# Minibinder design against a Geobacter response receiver

A helical tyrosine stands out on the binding face of the target, a response receiver from Geobacter, amid hydrophobic side chains and polar loops. All structures and outcomes here are computational predictions, with no experiments behind them.

Target sequence: MTQQGAIKTRLILIEDEPGHTRLITKNLMKSADVEILPFDTGRRALEYFEGKTAEDLRQHLVVLDINMPGIDGFEVLKRLKGNEATAAVPVIVFTTTDHPDEIRRCYHEGANLYLVKPMDYTAFQVTIDFLAATLTMMRLP

Starting binder: SDTPLEKELAKPLEYLSLDEIKRHLEINLRKFKRAKAKRDTIAERIFVLNFRGAKKAYEKKKAQ

Here is the predicted structure of the unmutated complex.
């Protein structure tokens, strides 16, 4: 029998751009011991959370791009933070916009971190590597 | 020393006012304590990084 109790982090990736999904997943799995569940719409992501308790959602992390078709991103954030079962799940907004009004709105709605997607491909990969370091306790000095 | 992640975390927070950053810190302190009580280590880690980024943004903005 294997070891008890170590609950693997489950990363809920809410991202509609397939290239970004592939890049994020590839680089995270290279460096972090996480289970990644990608959703390409806010609706499908919210369906994942239906019926789950706060206990079910321990060790969950959401990475959310608010720039998705159908204005889903802010609504997803608002719904997750407005529901007692999901409100404790940390949310990292990882998105292309750096407009102050949108940043302020995300923090007002309860986002825990906000990261701007770099336009440069190499910088994008570096940012993902930093997310991976955040997800693994054994990798930080 | 400054990590690249800490620099990236501080940048968006620099768009907030000093009061907004302080409010953000207060809210996240409460969430950190709750995550610790529930032994949710990923949540604890995220909230600590948020504290670090917000503190850097606050100090930088206050120095300007």
């Amino acid at each position: 029998m294997t070891q008890q109790g170590a609950i693997k982090t489950r990363l809920i990736l809410i991202e509609d751009e397939p290239g970004h999904t592939r890049l994020i997943t590839k680089n995270l799995m290279k460096s972090a011991d996480v289970e990644i569940l990608p959703f390409d719409t806010g609706r499908r992501a919210l369906e994942y959370f239906e019926g789950k308790t706060a206990e079910d959602l321990r060790q969950h992390l959401v990475v959310l791009d608010i720039n998705m078709p159908g204005i889903d991103g802010f609504e997803v954030l608002k719904r997750l933070k407005g529901n007692e079962a999901t409100a404790a799940v940390p949310v990292i907004v990882f998105t292309t916009t750096d407009h102050p009004d949108e940043i302020r709105r995300c923090y007002h709605e309860g986002a825990n971190l906000y990261l701007v997607k770099p336009m440069d491909y190499t910088a994008f990969q570096v940012t993902i590597d930093f997310l991976a370091a955040t997800l693994t306790m054994m990798r930080l000095p | 020393s400054d990590t690249p992640l800490e620099k990236e975390l501080a940048k968006p927070l620099e768009y907030l006012s000093l009061d907004e950053i302080k409010r953000h810190l207060e809210i996240n302190l409460r969430k950190f304590k709750r995550a610790k009580a529930k032994r949710d280590t990923i949540a604890e880690r995220i909230f600590v990084l948020n504290f670090r980024g917000a503190k850097k943004a606050y100090e930088k903005k206050k120095a300007q």

That tyrosine, Y107, meets L13, L16 and H24 of the 64-residue, three-helix binder. Each mutant is made from the baseline, the best design so far, and compared with it.

## The contact loop and helix 1

Mutant 1 changes Y to F at position 15, D to K at position 40 and I to P at position 42, and ranks far lower. No reliable pose emerges. In the baseline, binder Y15 rests on target P100 and I103, while binder D40 and I42 hydrogen-bond to target Q59. Proline cannot donate a backbone hydrogen bond, and lysine may repel target R58, but the effects cannot be separated.

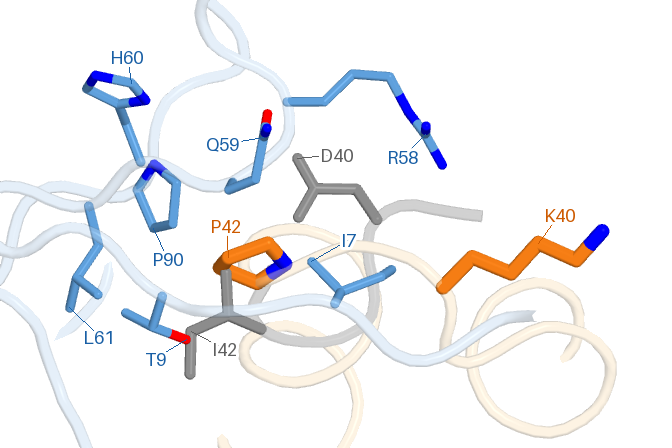
I to P at position 42 and D to K at position 40 near target R58 and Q59, with old side chains gray, new ones orange and target residues blue. The close-ups each come from a single predicted structure, whose polar contacts are dashed; the description keeps to bonds found in a majority of the models.

Mutant 2, P to D at position 4, is predicted to bind far worse. Binder P4 lies against target F130, and the mutant cannot be placed with confidence. A charged carboxylate probably suits that aromatic surface poorly.

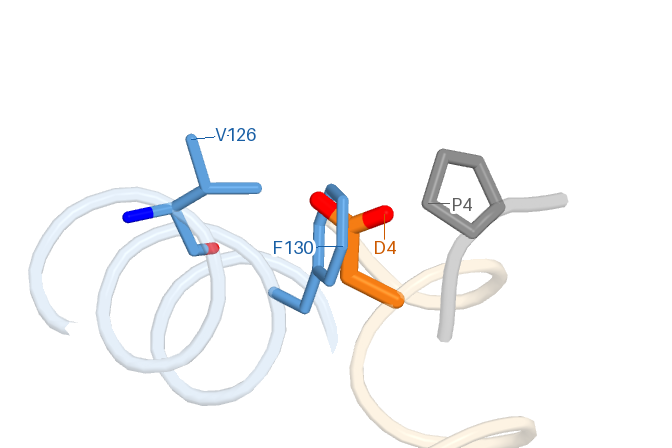
P to D at position 4, overlaid on the baseline pose, with target V126 and F130.

With P to I at position 12 and E to R at position 20, the modelled interface of mutant 3 deteriorates sharply. Its docking is uncertain. Binder P12 normally fits against target I103 and Y114, and binder E20 forms a salt bridge with target R104, which an arginine would be expected to repel.

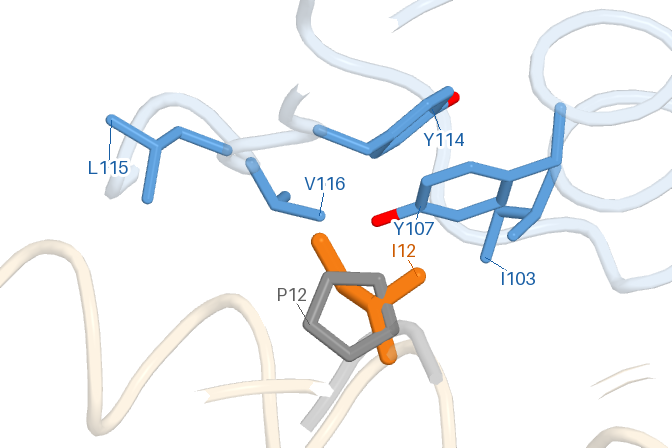
P to I at position 12, overlaid on the baseline pose, with target I103 and Y114.

Mutant 4 combines L to A at position 9, L to Y at position 16 and A to L at position 43, and ranks much lower. The original residues touch target L113 and L115, R104 and Y107, and P90, respectively. A cavity at the first site or crowding at the others could explain why no dependable complex forms.

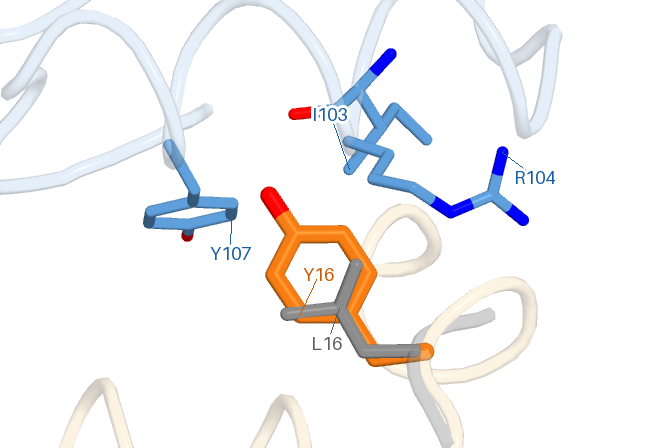
L to Y at position 16, overlaid on the baseline pose, with target R104 and Y107.

## The target's strands and their borders

Mutant 5, R to Y at position 45 and L to A at position 49, is predicted to bind much worse. Baseline R45 lies along target M137 and L140, and binder L49 covers target T134. Either change could disturb this packing, but the mutant's pose is too uncertain to tell.

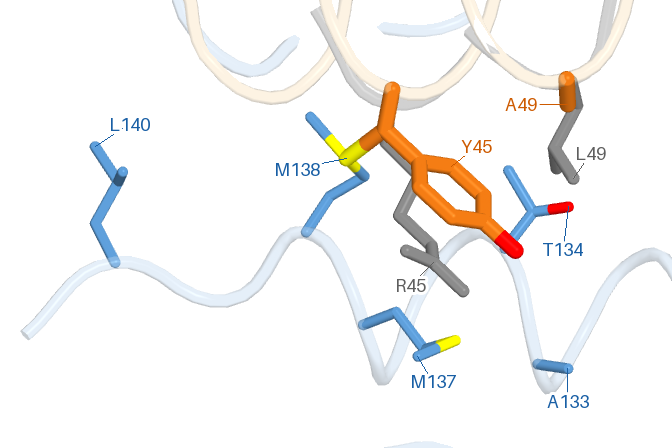
R to Y at position 45 and L to A at position 49, with target T134, M137 and L140.

In mutant 6, K to Q at position 38 and F to S at position 47 are predicted to weaken binding greatly. No convincing pose remains. Binder K38 bonds to target R58 through its backbone, as glutamine also could, so removing the binder's F47 ring from target N112 seems the likelier cause.

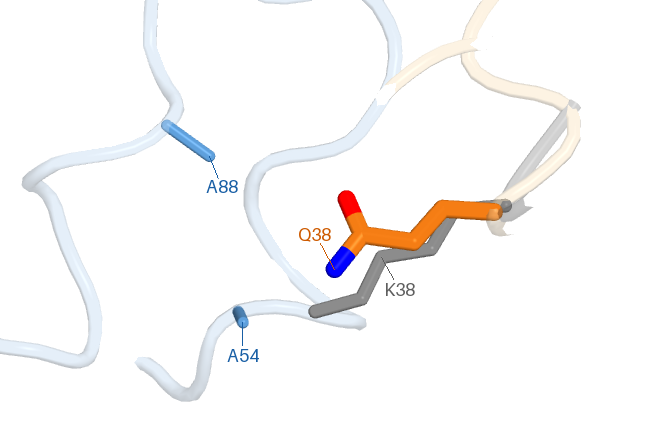
K to Q at position 38, overlaid on the baseline pose, with target A54 and A88.

Mutant 7 carries H to M at position 24 and I to M at position 46, and ranks lower. Binder M24 still touches target Y107. Binder M46 keeps target P90, I92 and L113 but trades L61 for N112 and M138. Contacts also come and go elsewhere, leaving no clear cause.

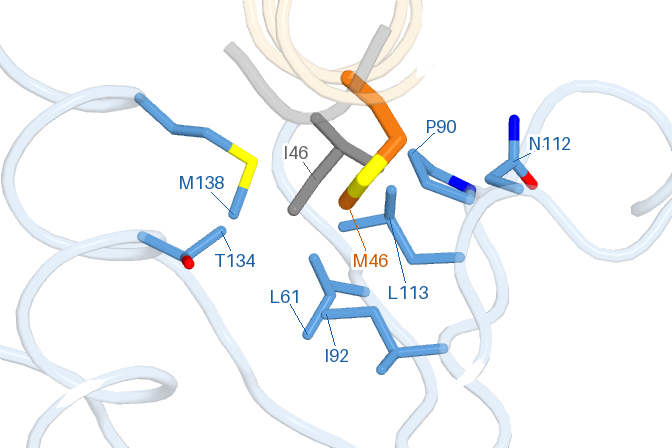
I to M at position 46, with target L61, P90, I92 and L113.

The modelled interface deteriorates severely in mutant 8, E to M at position 8. Binder E8 only grazes target L115, yet the mutant has no trustworthy pose. The contacts do not explain this.

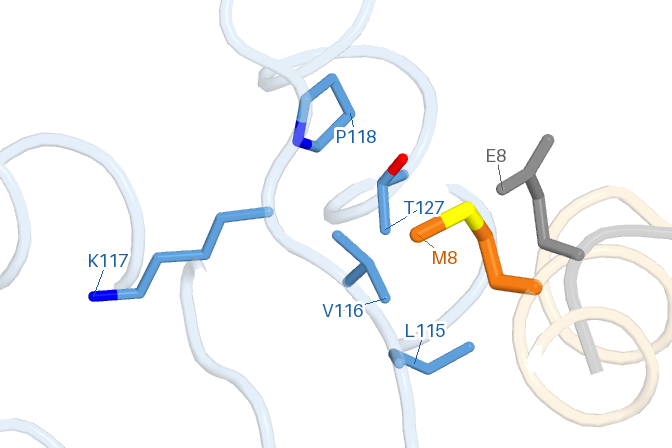
E to M at position 8, overlaid on the baseline pose, with target L115 and K117.

Mutant 9, L to I at position 9 and R to G at position 39, ranks higher and becomes the baseline. Binder I9 keeps target L113 but releases L115, while binder G39, like the arginine, only brushes target R58 and Q59. Binder Y15 gains a backbone hydrogen bond to target R104, suggesting a subtle resettling for which neither mutation can be singled out.

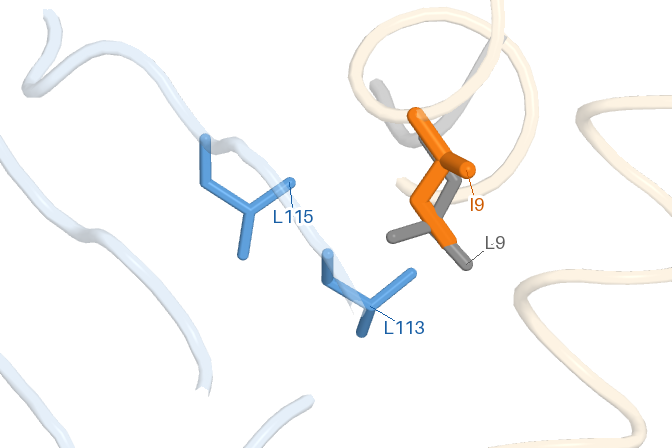
L to I at position 9, with target L113 and L115.

## Helix 3 and the adjoining loop

In mutant 10, R to L at position 45 is predicted to weaken binding substantially. Leucine keeps target T134 but loses M137. Binder T41 also loses its backbone bond to target Q59, and binder F47 and N50 stop packing against target N112, so helix 3 may sit less well in this background.

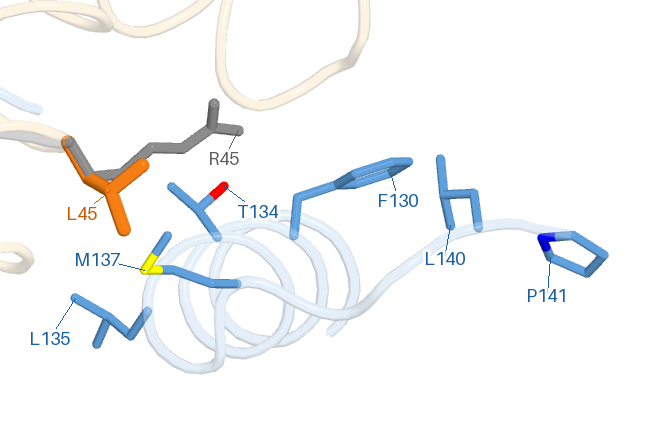
R to L at position 45, with target T134 and M137.

With N to A at position 50, the modelled interface improves greatly, and mutant 11 becomes the baseline. Binder N50 hydrogen-bonds to the backbone of target N112, whereas alanine touches only target L113. Binder H24 now bonds to that backbone, and binder N28 also bonds to N112. The smaller side chain apparently lets helix 2 reach this polar residue, so giving up a hydrogen bond can make room for others.

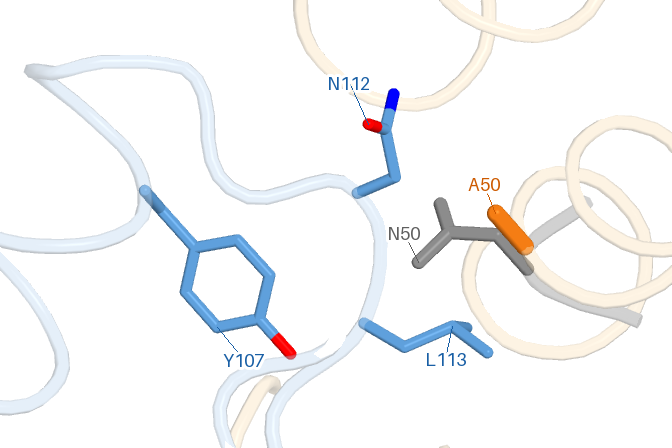
N to A at position 50, with target Y107, N112 and L113.

Mutant 12 changes G to Y at position 39, R to L at position 45 and V to G at position 48, and is predicted to bind better. All three carry forward. Binder Y39 adds a backbone bond to target R58, while position 48 has no lasting contact before or after. Binder L45 gives up arginine's bonds to the target backbone and nestles against target T134, L135 and M138. The same leucine fares badly in mutant 10, so its effect seems to depend on the surrounding sequence.

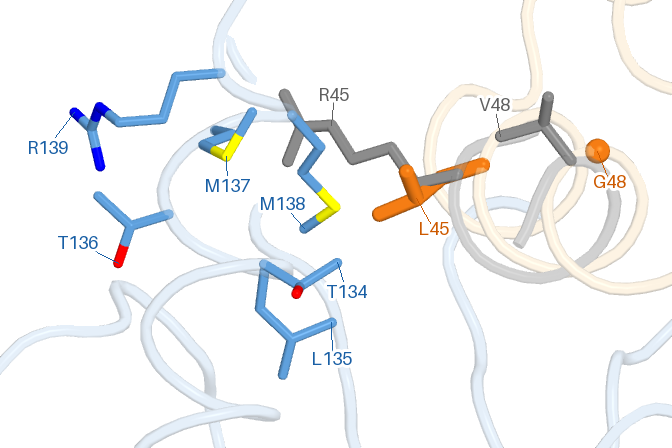
R to L at position 45 and V to G at position 48, with target T134, L135 and M138.

Mutant 13, with N to Y at position 28, Y to W at position 39 and I to Q at position 42, ranks far lower. Binder Y28 bonds to the target N112 backbone, seemingly displacing binder H24. Binder Q42 bonds to target T9 but abandons L61 and M138. These losses may outweigh the new bonds, including one from the binder's W39 backbone to target Q59.

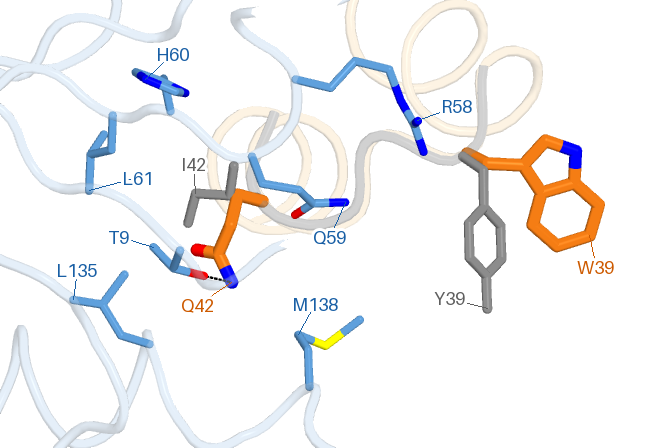
I to Q at position 42 and Y to W at position 39, with target T9, R58, Q59 and L61.

Mutant 14, I to Y at position 42 and I to V at position 46, is predicted to bind worse. Valine keeps the same partners. Tyrosine reaches target L135 and R139 but, like glutamine, leaves L61 and M138, suggesting that isoleucine fits this hydrophobic spot better.

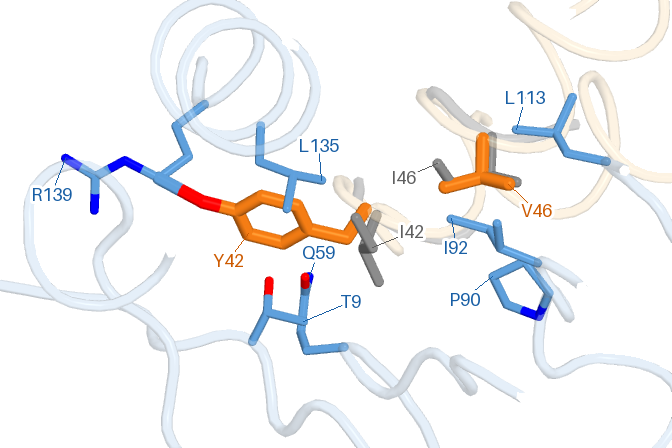
I to Y at position 42 and I to V at position 46, with target T9, P90 and R139.

## Helix 1 and the F130 patch

Mutant 15 changes L to W at position 5, I to Y at position 9 and L to V at position 49, and ranks about level, leaving the baseline unchanged. Binder W5 keeps target F130 and adds A133 but loses L115, L131 and T134. Binder Y9 gains a hydrogen bond to T134, perhaps compensating, and binder V49 retains target L113.

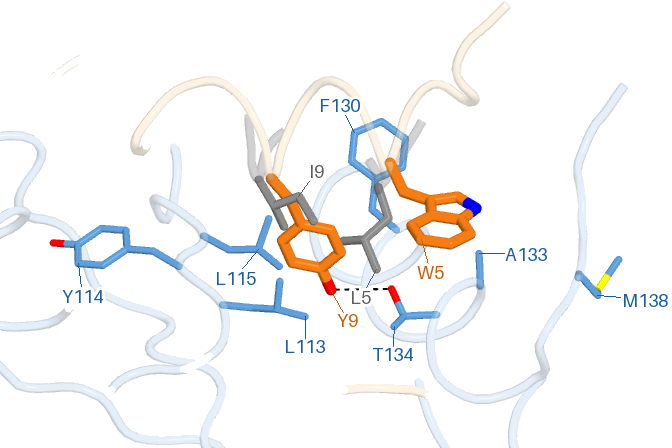
I to Y at position 9 and L to W at position 5, with target L115, F130 and T134.

In mutant 16, with P to W at position 4, E to W at position 20 and F to I at position 47, the modelled interface deteriorates heavily. Binder W4 adds target V126 and T127, and binder W20 lies on target R104 and Y107. However, the salt bridge is gone, and binder I47 leaves target P90 and scarcely reaches N112. Extra aromatic bulk apparently cannot replace these interactions.

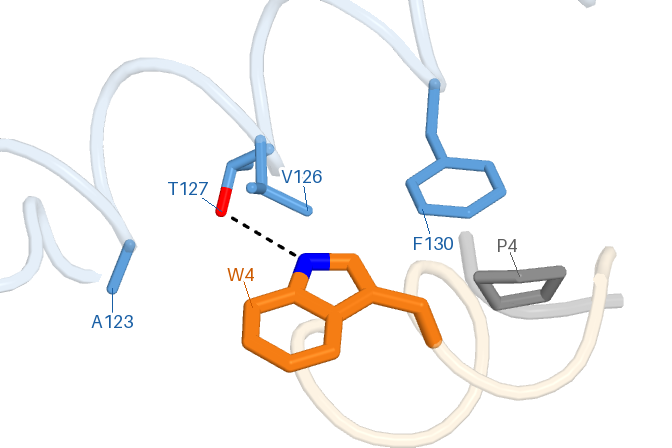
P to W at position 4, with target V126, T127 and F130.

## The whole interface

Mutant 12 is the best design overall and ranks far above the start, differing from it by I9, Y39, L45, G48 and A50.

Final binder: SDTPLEKEIAKPLEYLSLDEIKRHLEINLRKFKRAKAKYDTIAELIFGLAFRGAKKAYEKKKAQ

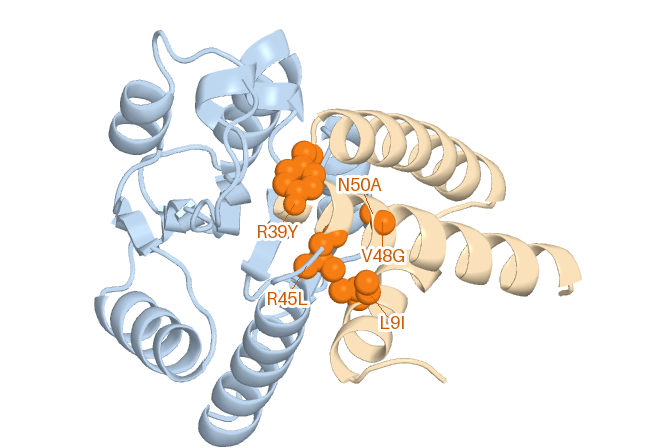
The final complex, with the target pale blue, the binder pale orange and side chains that differ from the start as orange spheres.

The predictions favor a hydrophobic center: binder P4, L5 and I9 across target F130, L115 and L113, branched I42 and I46 over target L61, P90 and I92, and aromatic F47 beside target N112. Around it, they favor acidic E20 opposite target R104 and backbone hydrogen bonds from binder positions 38 to 42 to target R58 and Q59. The clearest preference is for small A50, which appears to give binder H24 and N28 access to target N112.

Positions 5 and 9 tolerate aromatics in the one combination tried, and leucine at 45 depends on context. Single mutations argue against aspartate at 4 and methionine at 8. Combined mutations suggest, less firmly, that a design should avoid replacing E20, I42 or F47, or adding bulk at 28.